Scientist: The target is a cystatin domain-containing protein from Kalanchoe fedtschenkoi, with this sequence: MNFKAQFILFLSLFARYVSGYIQDEKLDLNDVPKWIRIKNLQDPHVLTIARFAISQFDMETGSKLRFINVVTGYRQIIEGMNYRLIIRAEDCRAHTATNYEAFVYEQDAKQYKHLMYFRKALDDNSQE

The starting design is a 64-residue minibinder: SLSLKELLSMLMKPADRMADGSLQRKVFEAYEKLSNGEITLKEFAEEMEQIAKEAAKELEEEEQ

Here is the predicted structure of the unmutated complex.
Amino acid sequence: MNFKAQFILFLSLFARYVSGYIQDEKLDLNDVPKWIRIKNLQDPHVLTIARFAISQFDMETGSKLRFINVVTGYRQIIEGMNYRLIIRAEDCRAHTATNYEAFVYEQDAKQYKHLMYFRKALDDNSQE
Amino acid sequence: SLSLKELLSMLMKPADRMADGSLQRKVFEAYEKLSNGEITLKEFAEEMEQIAKEAAKELEEEEQ
């Protein structure tokens, strides 16, 4: 079955379910998890997430990026862990280092990682 | 008995099978606004519903 159609149905059900809980005041709106800045960008696990993001992007697009370092990043605790990282990497074909934005979901209990998003960081958006 | 963290995790799990970057980007952008405090959970749910409606229309139009 089409993954896009399944995701669309899920979003609709998700929206209705959350709206119903808000009406019944069963959700505590103060419990919305916040993004927490990663202080130790050399943490081995953070580096593992960054290398996973590059590896997945290369596999999906045919690119060949060489990891240089994590520039900054945030994590968010849900049931699992979200990471939003700015990664510096070199495009081996162009020999230029560029910053990339990556969003990775990880669920440790199942040793599961998923690259949600990977793109060049926008140069004209300096407020990031 | 579902916590907000469980509900948000459910949103992330189905997305792990999706390859549609446009749809994922719209959901992700709304999710960032929610987690940054720029929109409320109610507003987030409304955005998810709107994104789903628009995507459903696009999917129907692709089938000719």

What is the site like?

Colleague: It spans the target's largely nonpolar N-terminal helical region, including Phe7, Phe14 and Val18, a loop around Val32, and strands bearing Phe103, Tyr105 and His114. The binder meets it with three helices and the loop after the first. All structures and binding effects here are computed, not measured. Each step makes swaps in the template, the best binder so far.

Scientist: How does Asp16Ile + Arg17Lys + Gln24Lys stack up against the starting design?

Colleague: It is predicted to be ahead, and becomes the template. In the binder's loop, Asp16 makes a backbone hydrogen bond to target His114, whereas Ile16 rests against target Tyr105, Tyr112, Lys113 and His114. Binder Lys17 also reaches that Tyr112, while Lys24 in helix 2 only grazes the target. Better loop packing may explain the gain, but no swap is isolated.

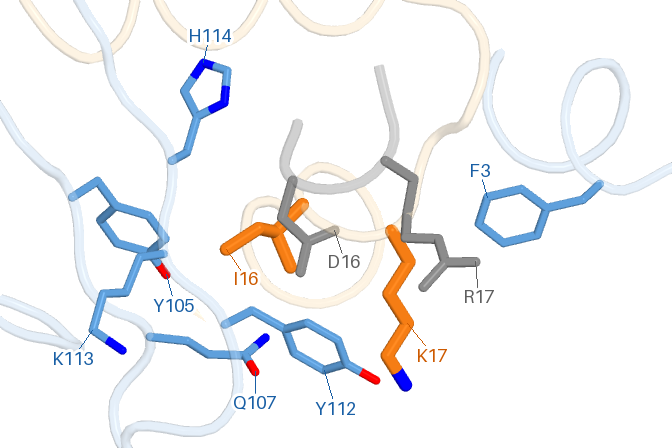
Asp16Ile and Arg17Lys near target Tyr105, Tyr112 and His114, with old side chains gray, new ones orange and target residues blue. Only one of the repeated predictions is pictured each time, with dashes for its possible hydrogen bonds; the text goes by what most predictions agree on, which may be fewer bonds.

Scientist: Does Leu4Ser + Phe44Met enhance binding?

Colleague: No, it reduces predicted binding, so the template stays. In helix 1, Leu4 lies against target Asp31 and Val32; serine keeps the valine contact and hydrogen-bonds to the aspartate's backbone. In helix 3, Met44 still meets target Phe14. Either the smaller nonpolar surface at position 4 or the missing ring could be responsible.

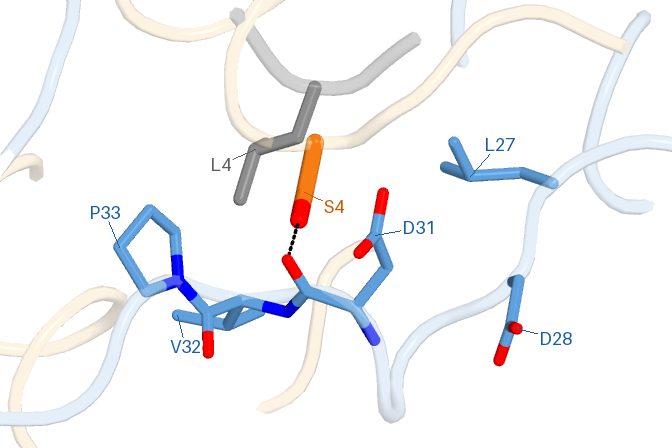
Leu4Ser beside target Asp31, Val32 and Pro33.

Scientist: How does Phe44Asp + Met48Tyr affect the thermodynamic favourability of binding?

Colleague: It goes down in the predictions. Both original helix 3 residues touch target Phe14. Tyr48 still does, but Asp44 has no lasting contact. A carboxylate probably suits this oily patch poorly, though the tyrosine may share the blame.

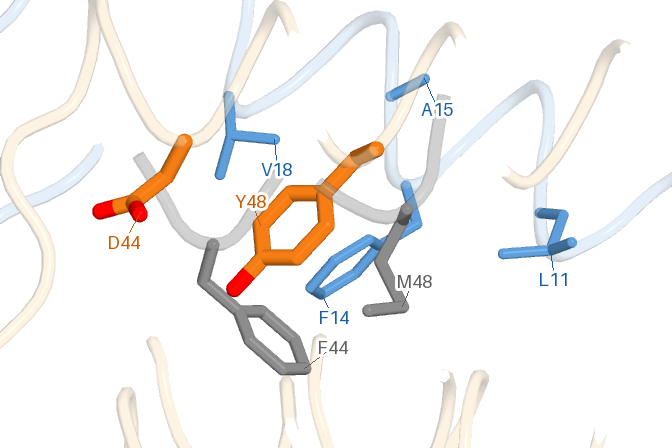
Phe44Asp and Met48Tyr near target Leu11, Phe14 and Val18.

Scientist: Does Phe44Arg alone favour or disfavour binding?

Colleague: It strongly disfavours modelled binding. The contact with target Phe14 disappears, and arginine merely brushes target Val32. This single swap suggests that a charged chain cannot replace the nonpolar packing between the two rings.

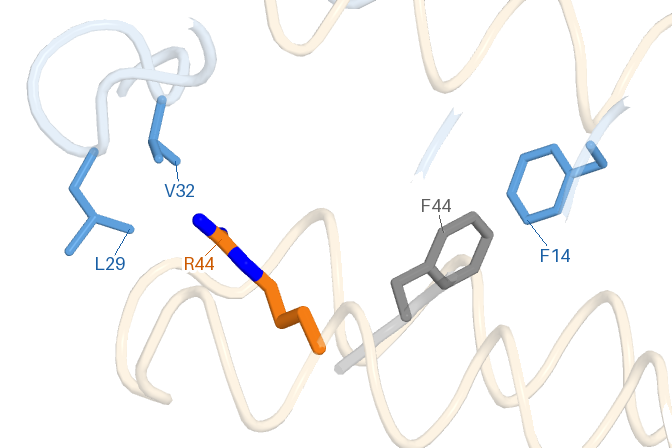
Phe44Arg with target Phe14, Leu29 and Val32.

Scientist: What is the expected effect of Leu7Ala + Lys24Asn + Val27Ile?

Colleague: It is expected to diminish binding greatly. In the template, Leu7 of helix 1 touches target Phe14 and Tyr17, Val27 of helix 2 touches target Phe7 and Leu11, and binder Lys24 skims target His114. The variant cannot be placed reliably, so its contacts are unknown. Shortening the leucine may leave a hollow.

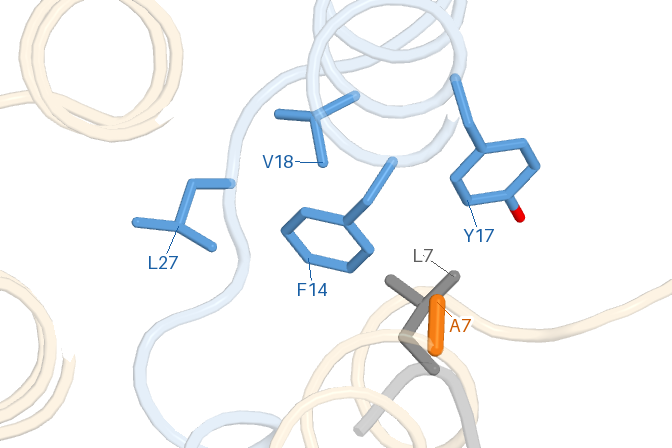
Leu7Ala near target Phe14, Tyr17 and Val18.

Scientist: How does Leu4Ile + Leu34Ile + Ala45Ser compare with the template?

Colleague: Roughly level in predicted binding, so it is not carried forward. Binder Ile4 keeps target Val32 but loses target Asp31, and position 34 in helix 2 remains marginal. In helix 3, Ser45 preserves the contact with target Val18 and adds a hydrogen bond to target Ser19. Such a bond may gain little, since it replaces bonds to water.

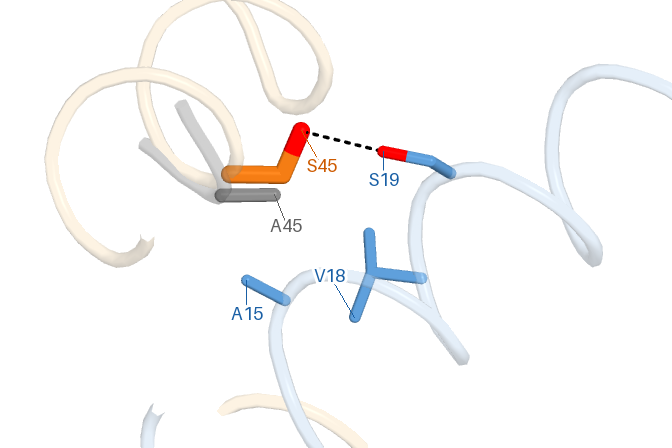
Ala45Ser beside target Ala15, Val18 and Ser19.

Scientist: Does Leu7Ile enhance binding?

Colleague: Yes, it enhances predicted binding, and joins the template. Leucine touches target Phe14 and Tyr17; isoleucine keeps Phe14 and exchanges Tyr17 for target Val18 and Tyr21. The two side chains are the same size, so branching closer to the backbone seems to fit this face of the target helix better.

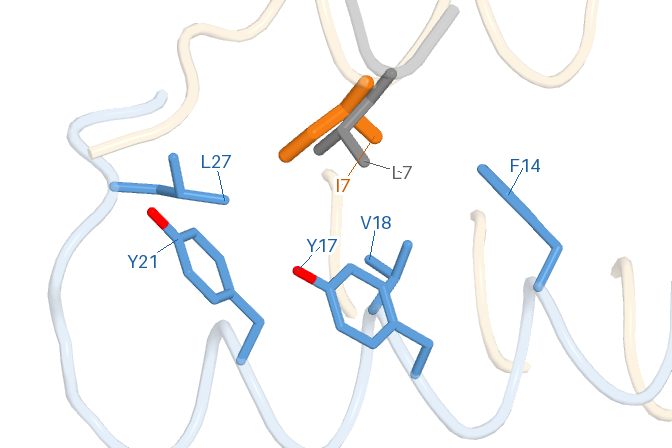
Leu7Ile among target Phe14, Tyr17, Val18 and Tyr21.

Scientist: What happens to the favourability of binding with Phe28Arg + Ala56Glu?

Colleague: It is computed to fall sharply, with no dependable bound structure. Phe28 in helix 2 sits against target Tyr105, His114 and Met116, whereas Ala56 in helix 3 hardly reaches target Ile8. Replacing a well-packed ring with a charge is the likelier cause, though the swaps are not separated.

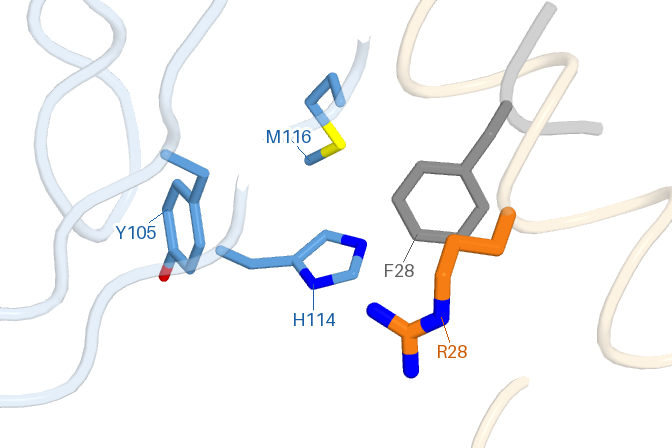
Phe28Arg near target Tyr105, His114 and Met116.

Scientist: Does Ile7Ala favour or disfavour binding?

Colleague: It is predicted to disfavour binding heavily. Alanine scarcely reaches target Phe14 and Val18 and loses target Tyr21, while binder Met10 also loses its contact with that Phe14. Position 7 apparently needs enough bulk to fill the space, consistent with the earlier step that included alanine here.

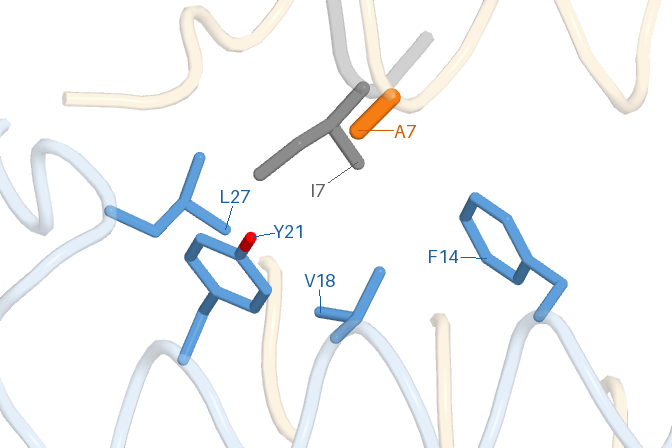
Ile7Ala with target Phe14, Val18 and Tyr21.

Scientist: What should I expect from Leu2Phe + Phe44Tyr?

Colleague: Much weaker predicted binding. Near the binder's N-terminus, Phe2 keeps target Tyr17 but loses leucine's packing and backbone hydrogen bond with target Tyr21. Binder Tyr44 still meets target Phe14, although its hydroxyl may be costly in nonpolar surroundings. Either swap could account for the drop.

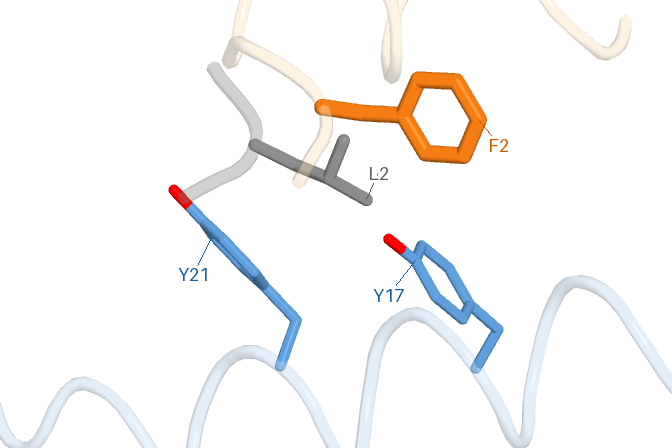
Leu2Phe beside target Tyr17 and Tyr21.

Scientist: How does Met12Phe stack up against the template?

Colleague: Far behind it in modelled binding. At the end of helix 1, methionine only skims target Glu79 and Tyr105, while phenylalanine lies against target Ile78, Asn82, Phe103 and Tyr105. Those added contacts don't explain the loss. Binder Leu2, however, loses target Tyr17 and Tyr21, so accommodating the rigid ring may disturb the helix's other end.

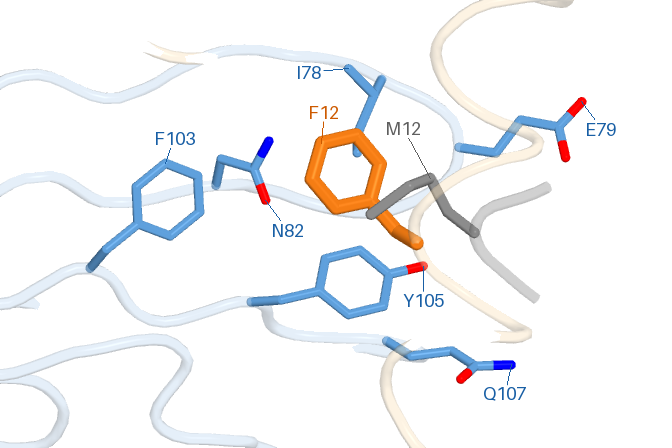
Met12Phe among target Ile78, Asn82, Phe103 and Tyr105.

Scientist: Does Lys24Tyr enhance binding?

Colleague: No, predicted binding drops steeply. This helix 2 position now rests on target His114, and tyrosine moves to target Met116 instead. Binder Leu2 and Ile7 both lose target Tyr21, and binder Met10 loses target Phe14. The cost may therefore lie along helix 1, despite some new contacts there.

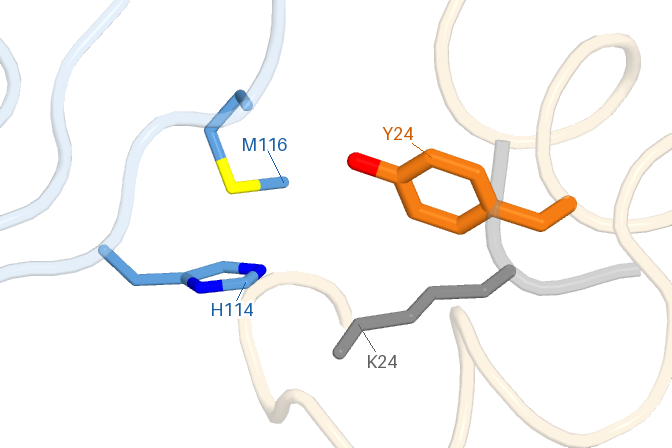
Lys24Tyr near target His114 and Met116.

Scientist: How is the favourability of binding affected by Ser35His + Ala55Asn?

Colleague: It goes far down in the predictions. Ser35 in helix 2 makes a backbone hydrogen bond to target Gln76, and Ala55 in helix 3 touches target Ile8. Both replacements are larger and might crowd the interface, but the variant's placement is too uncertain to tell.

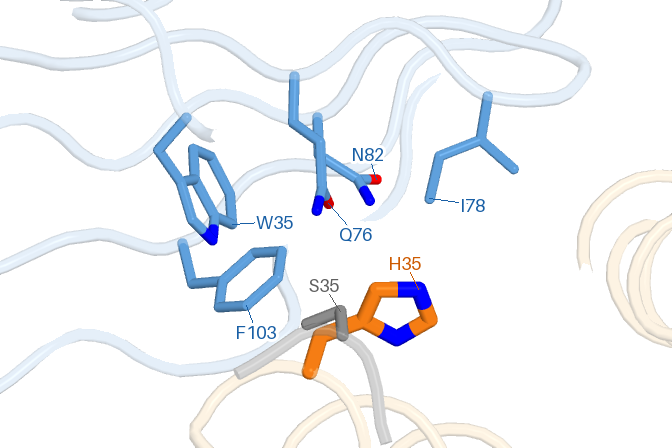
Ser35His near target Trp35, Gln76 and Phe103.

Scientist: Does Met18Ile + Ala19Pro favour or disfavour binding?

Colleague: It favours predicted binding, and both swaps enter the template. In the binder's loop, Ile18 keeps methionine's contact with target Phe7, and Pro19 joins it where alanine has no steady partner. Proline may also stiffen the loop. The binder shifts on the target as well, bringing its Leu4 against target Tyr21, so the benefit may be spread out.

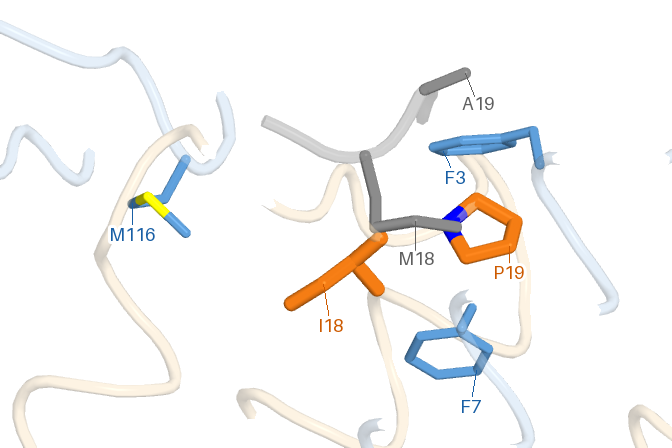
Met18Ile and Ala19Pro near target Phe3, Phe7 and Met116, with the old binder laid onto the new pose.

Scientist: What is the expected effect of Ser35Leu + Phe44Trp?

Colleague: It is expected to diminish binding. Binder Leu35 gives up serine's hydrogen bond to target Gln76 for a backbone bond to target Trp35 and contact with target Phe103. Binder Trp44 keeps target Phe14 and adds target Val18. Meanwhile, helix 1 loses contacts with target Val32 and Pro33, perhaps because the extra bulk alters the fit.

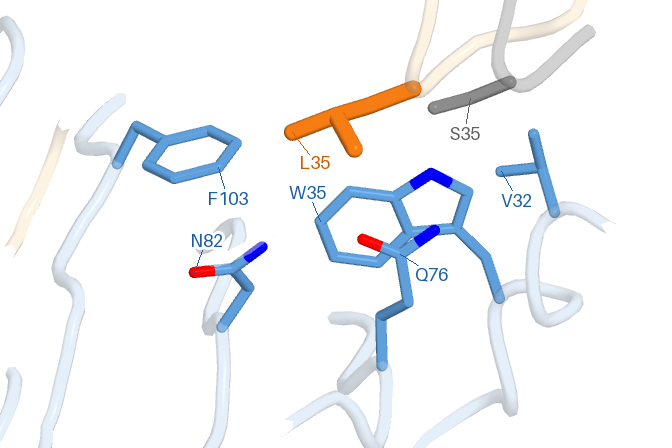
Ser35Leu beside target Trp35, Gln76 and Phe103.

Scientist: Where does Lys5Ser + Met12Glu stand against the template?

Colleague: Far behind in predicted binding, without a trustworthy bound arrangement. Lys5 in helix 1 lies along target Pro33 and Ile78. Binder Met12 now nestles against target Phe103, Tyr105 and Met116, with a backbone hydrogen bond to target His114. Serine would offer less packing, and glutamate would put a charge on a largely nonpolar surface.

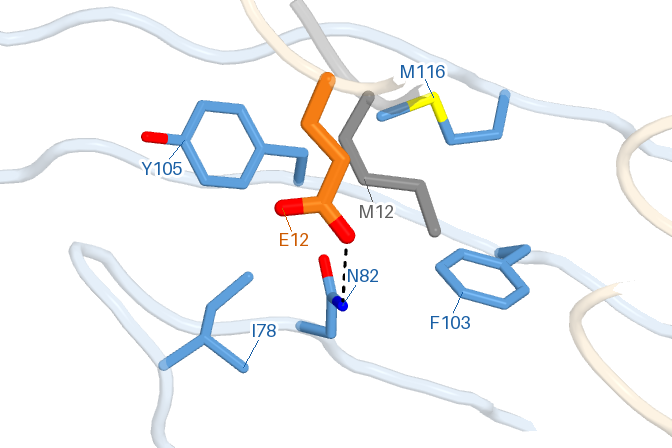
Met12Glu near target Phe103, Tyr105 and Met116.

Scientist: Does Lys5Tyr + Ile18Val + Ala45Glu enhance binding?

Colleague: No, it greatly reduces computed binding, and no reliable contacts emerge. The swaps put a ring beside target Pro33 and Ile78, trim a side chain touching target Phe7, and bring a charge toward target Val18. Any of these could hurt.

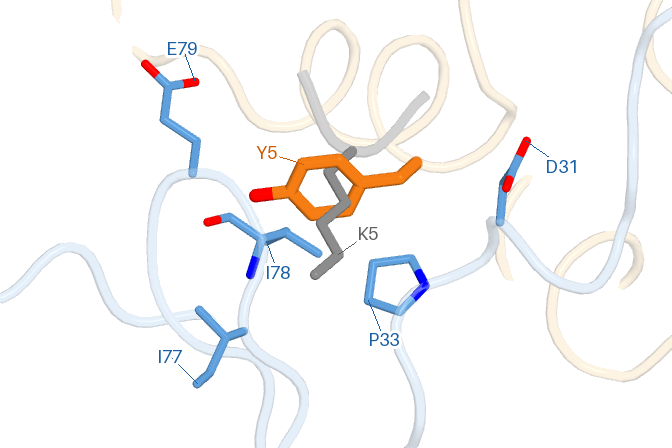
Lys5Tyr with target Pro33, Ile78 and Glu79.

Scientist: What does Ile16Pro do to the favourability of binding?

Colleague: It is predicted to lower it sharply. In the current template, Ile16 touches target Phe10; proline meets target Gln6 instead, and binder Met10 loses target Phe14 and Tyr17. Proline restricts the backbone and removes its amide hydrogen, which may force an unsuitable loop shape at this position.

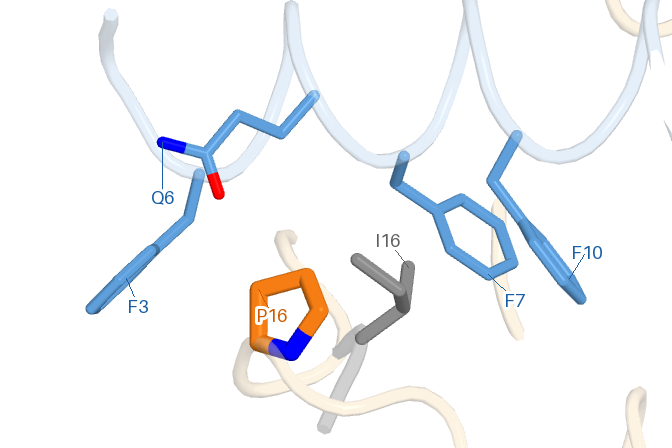
Ile16Pro near target Gln6, Phe7 and Phe10.

Scientist: What effect is expected from Lys17Ile + Glu49Leu?

Colleague: It is expected to enhance binding, and both swaps are kept. Ile17 in the binder's loop touches target Phe3, as lysine does. In helix 3, Leu49 retains glutamate's contact with target Ala15 and adds target Ser12. Both remove a charge beside a nonpolar partner, plausibly making burial easier, but their shares are unknown.

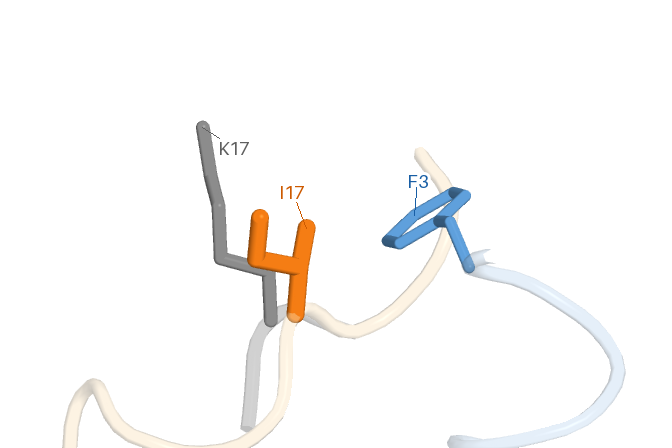
Lys17Ile beside target Phe3.

Scientist: Which design is best overall?

Colleague: The one from that step, with a confidently modelled interface and far better predicted binding than the start. Relative to the start, it carries Leu7Ile + Asp16Ile + Arg17Ile + Met18Ile + Ala19Pro + Gln24Lys + Glu49Leu: SLSLKEILSMLMKPAIIIPDGSLKRKVFEAYEKLSNGEITLKEFAEEMLQIAKEAAKELEEEEQ

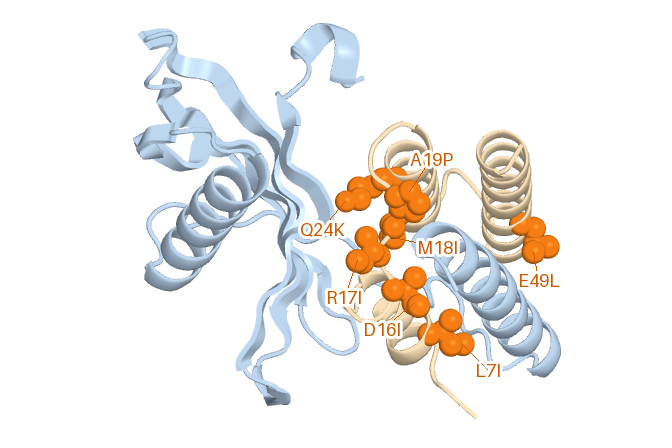
The whole final complex, with the target pale blue, the binder pale orange and side chains that differ from the start as orange spheres.

Scientist: So what does this target want from a binder?

Colleague: The predictions favour closely fitted nonpolar side chains along its N-terminal helix. Single swaps support isoleucine at binder position 7 and phenylalanine at 44, both against target Phe14 and Val18. Combined swaps support isoleucines at 16 to 18 and proline at 19, covering target Phe3, Phe7 and Phe10, and leucine at 49 by target Ala15.

Against the strands, the favoured binder keeps flexible Met12 and Lys24 and aromatic Phe28. Its Tyr31 and Ser35 hydrogen-bond to target Gln76. Its glutamates form salt bridges with target Lys4 and Arg84, though no step tests those pairs.

The predictions argue against alanine at binder position 7, charge at 44, proline at 16, phenylalanine at 12 and tyrosine at 24. They favour side chains that fit while preserving the rest of the interface, since extra local contact can come with weaker predicted binding overall.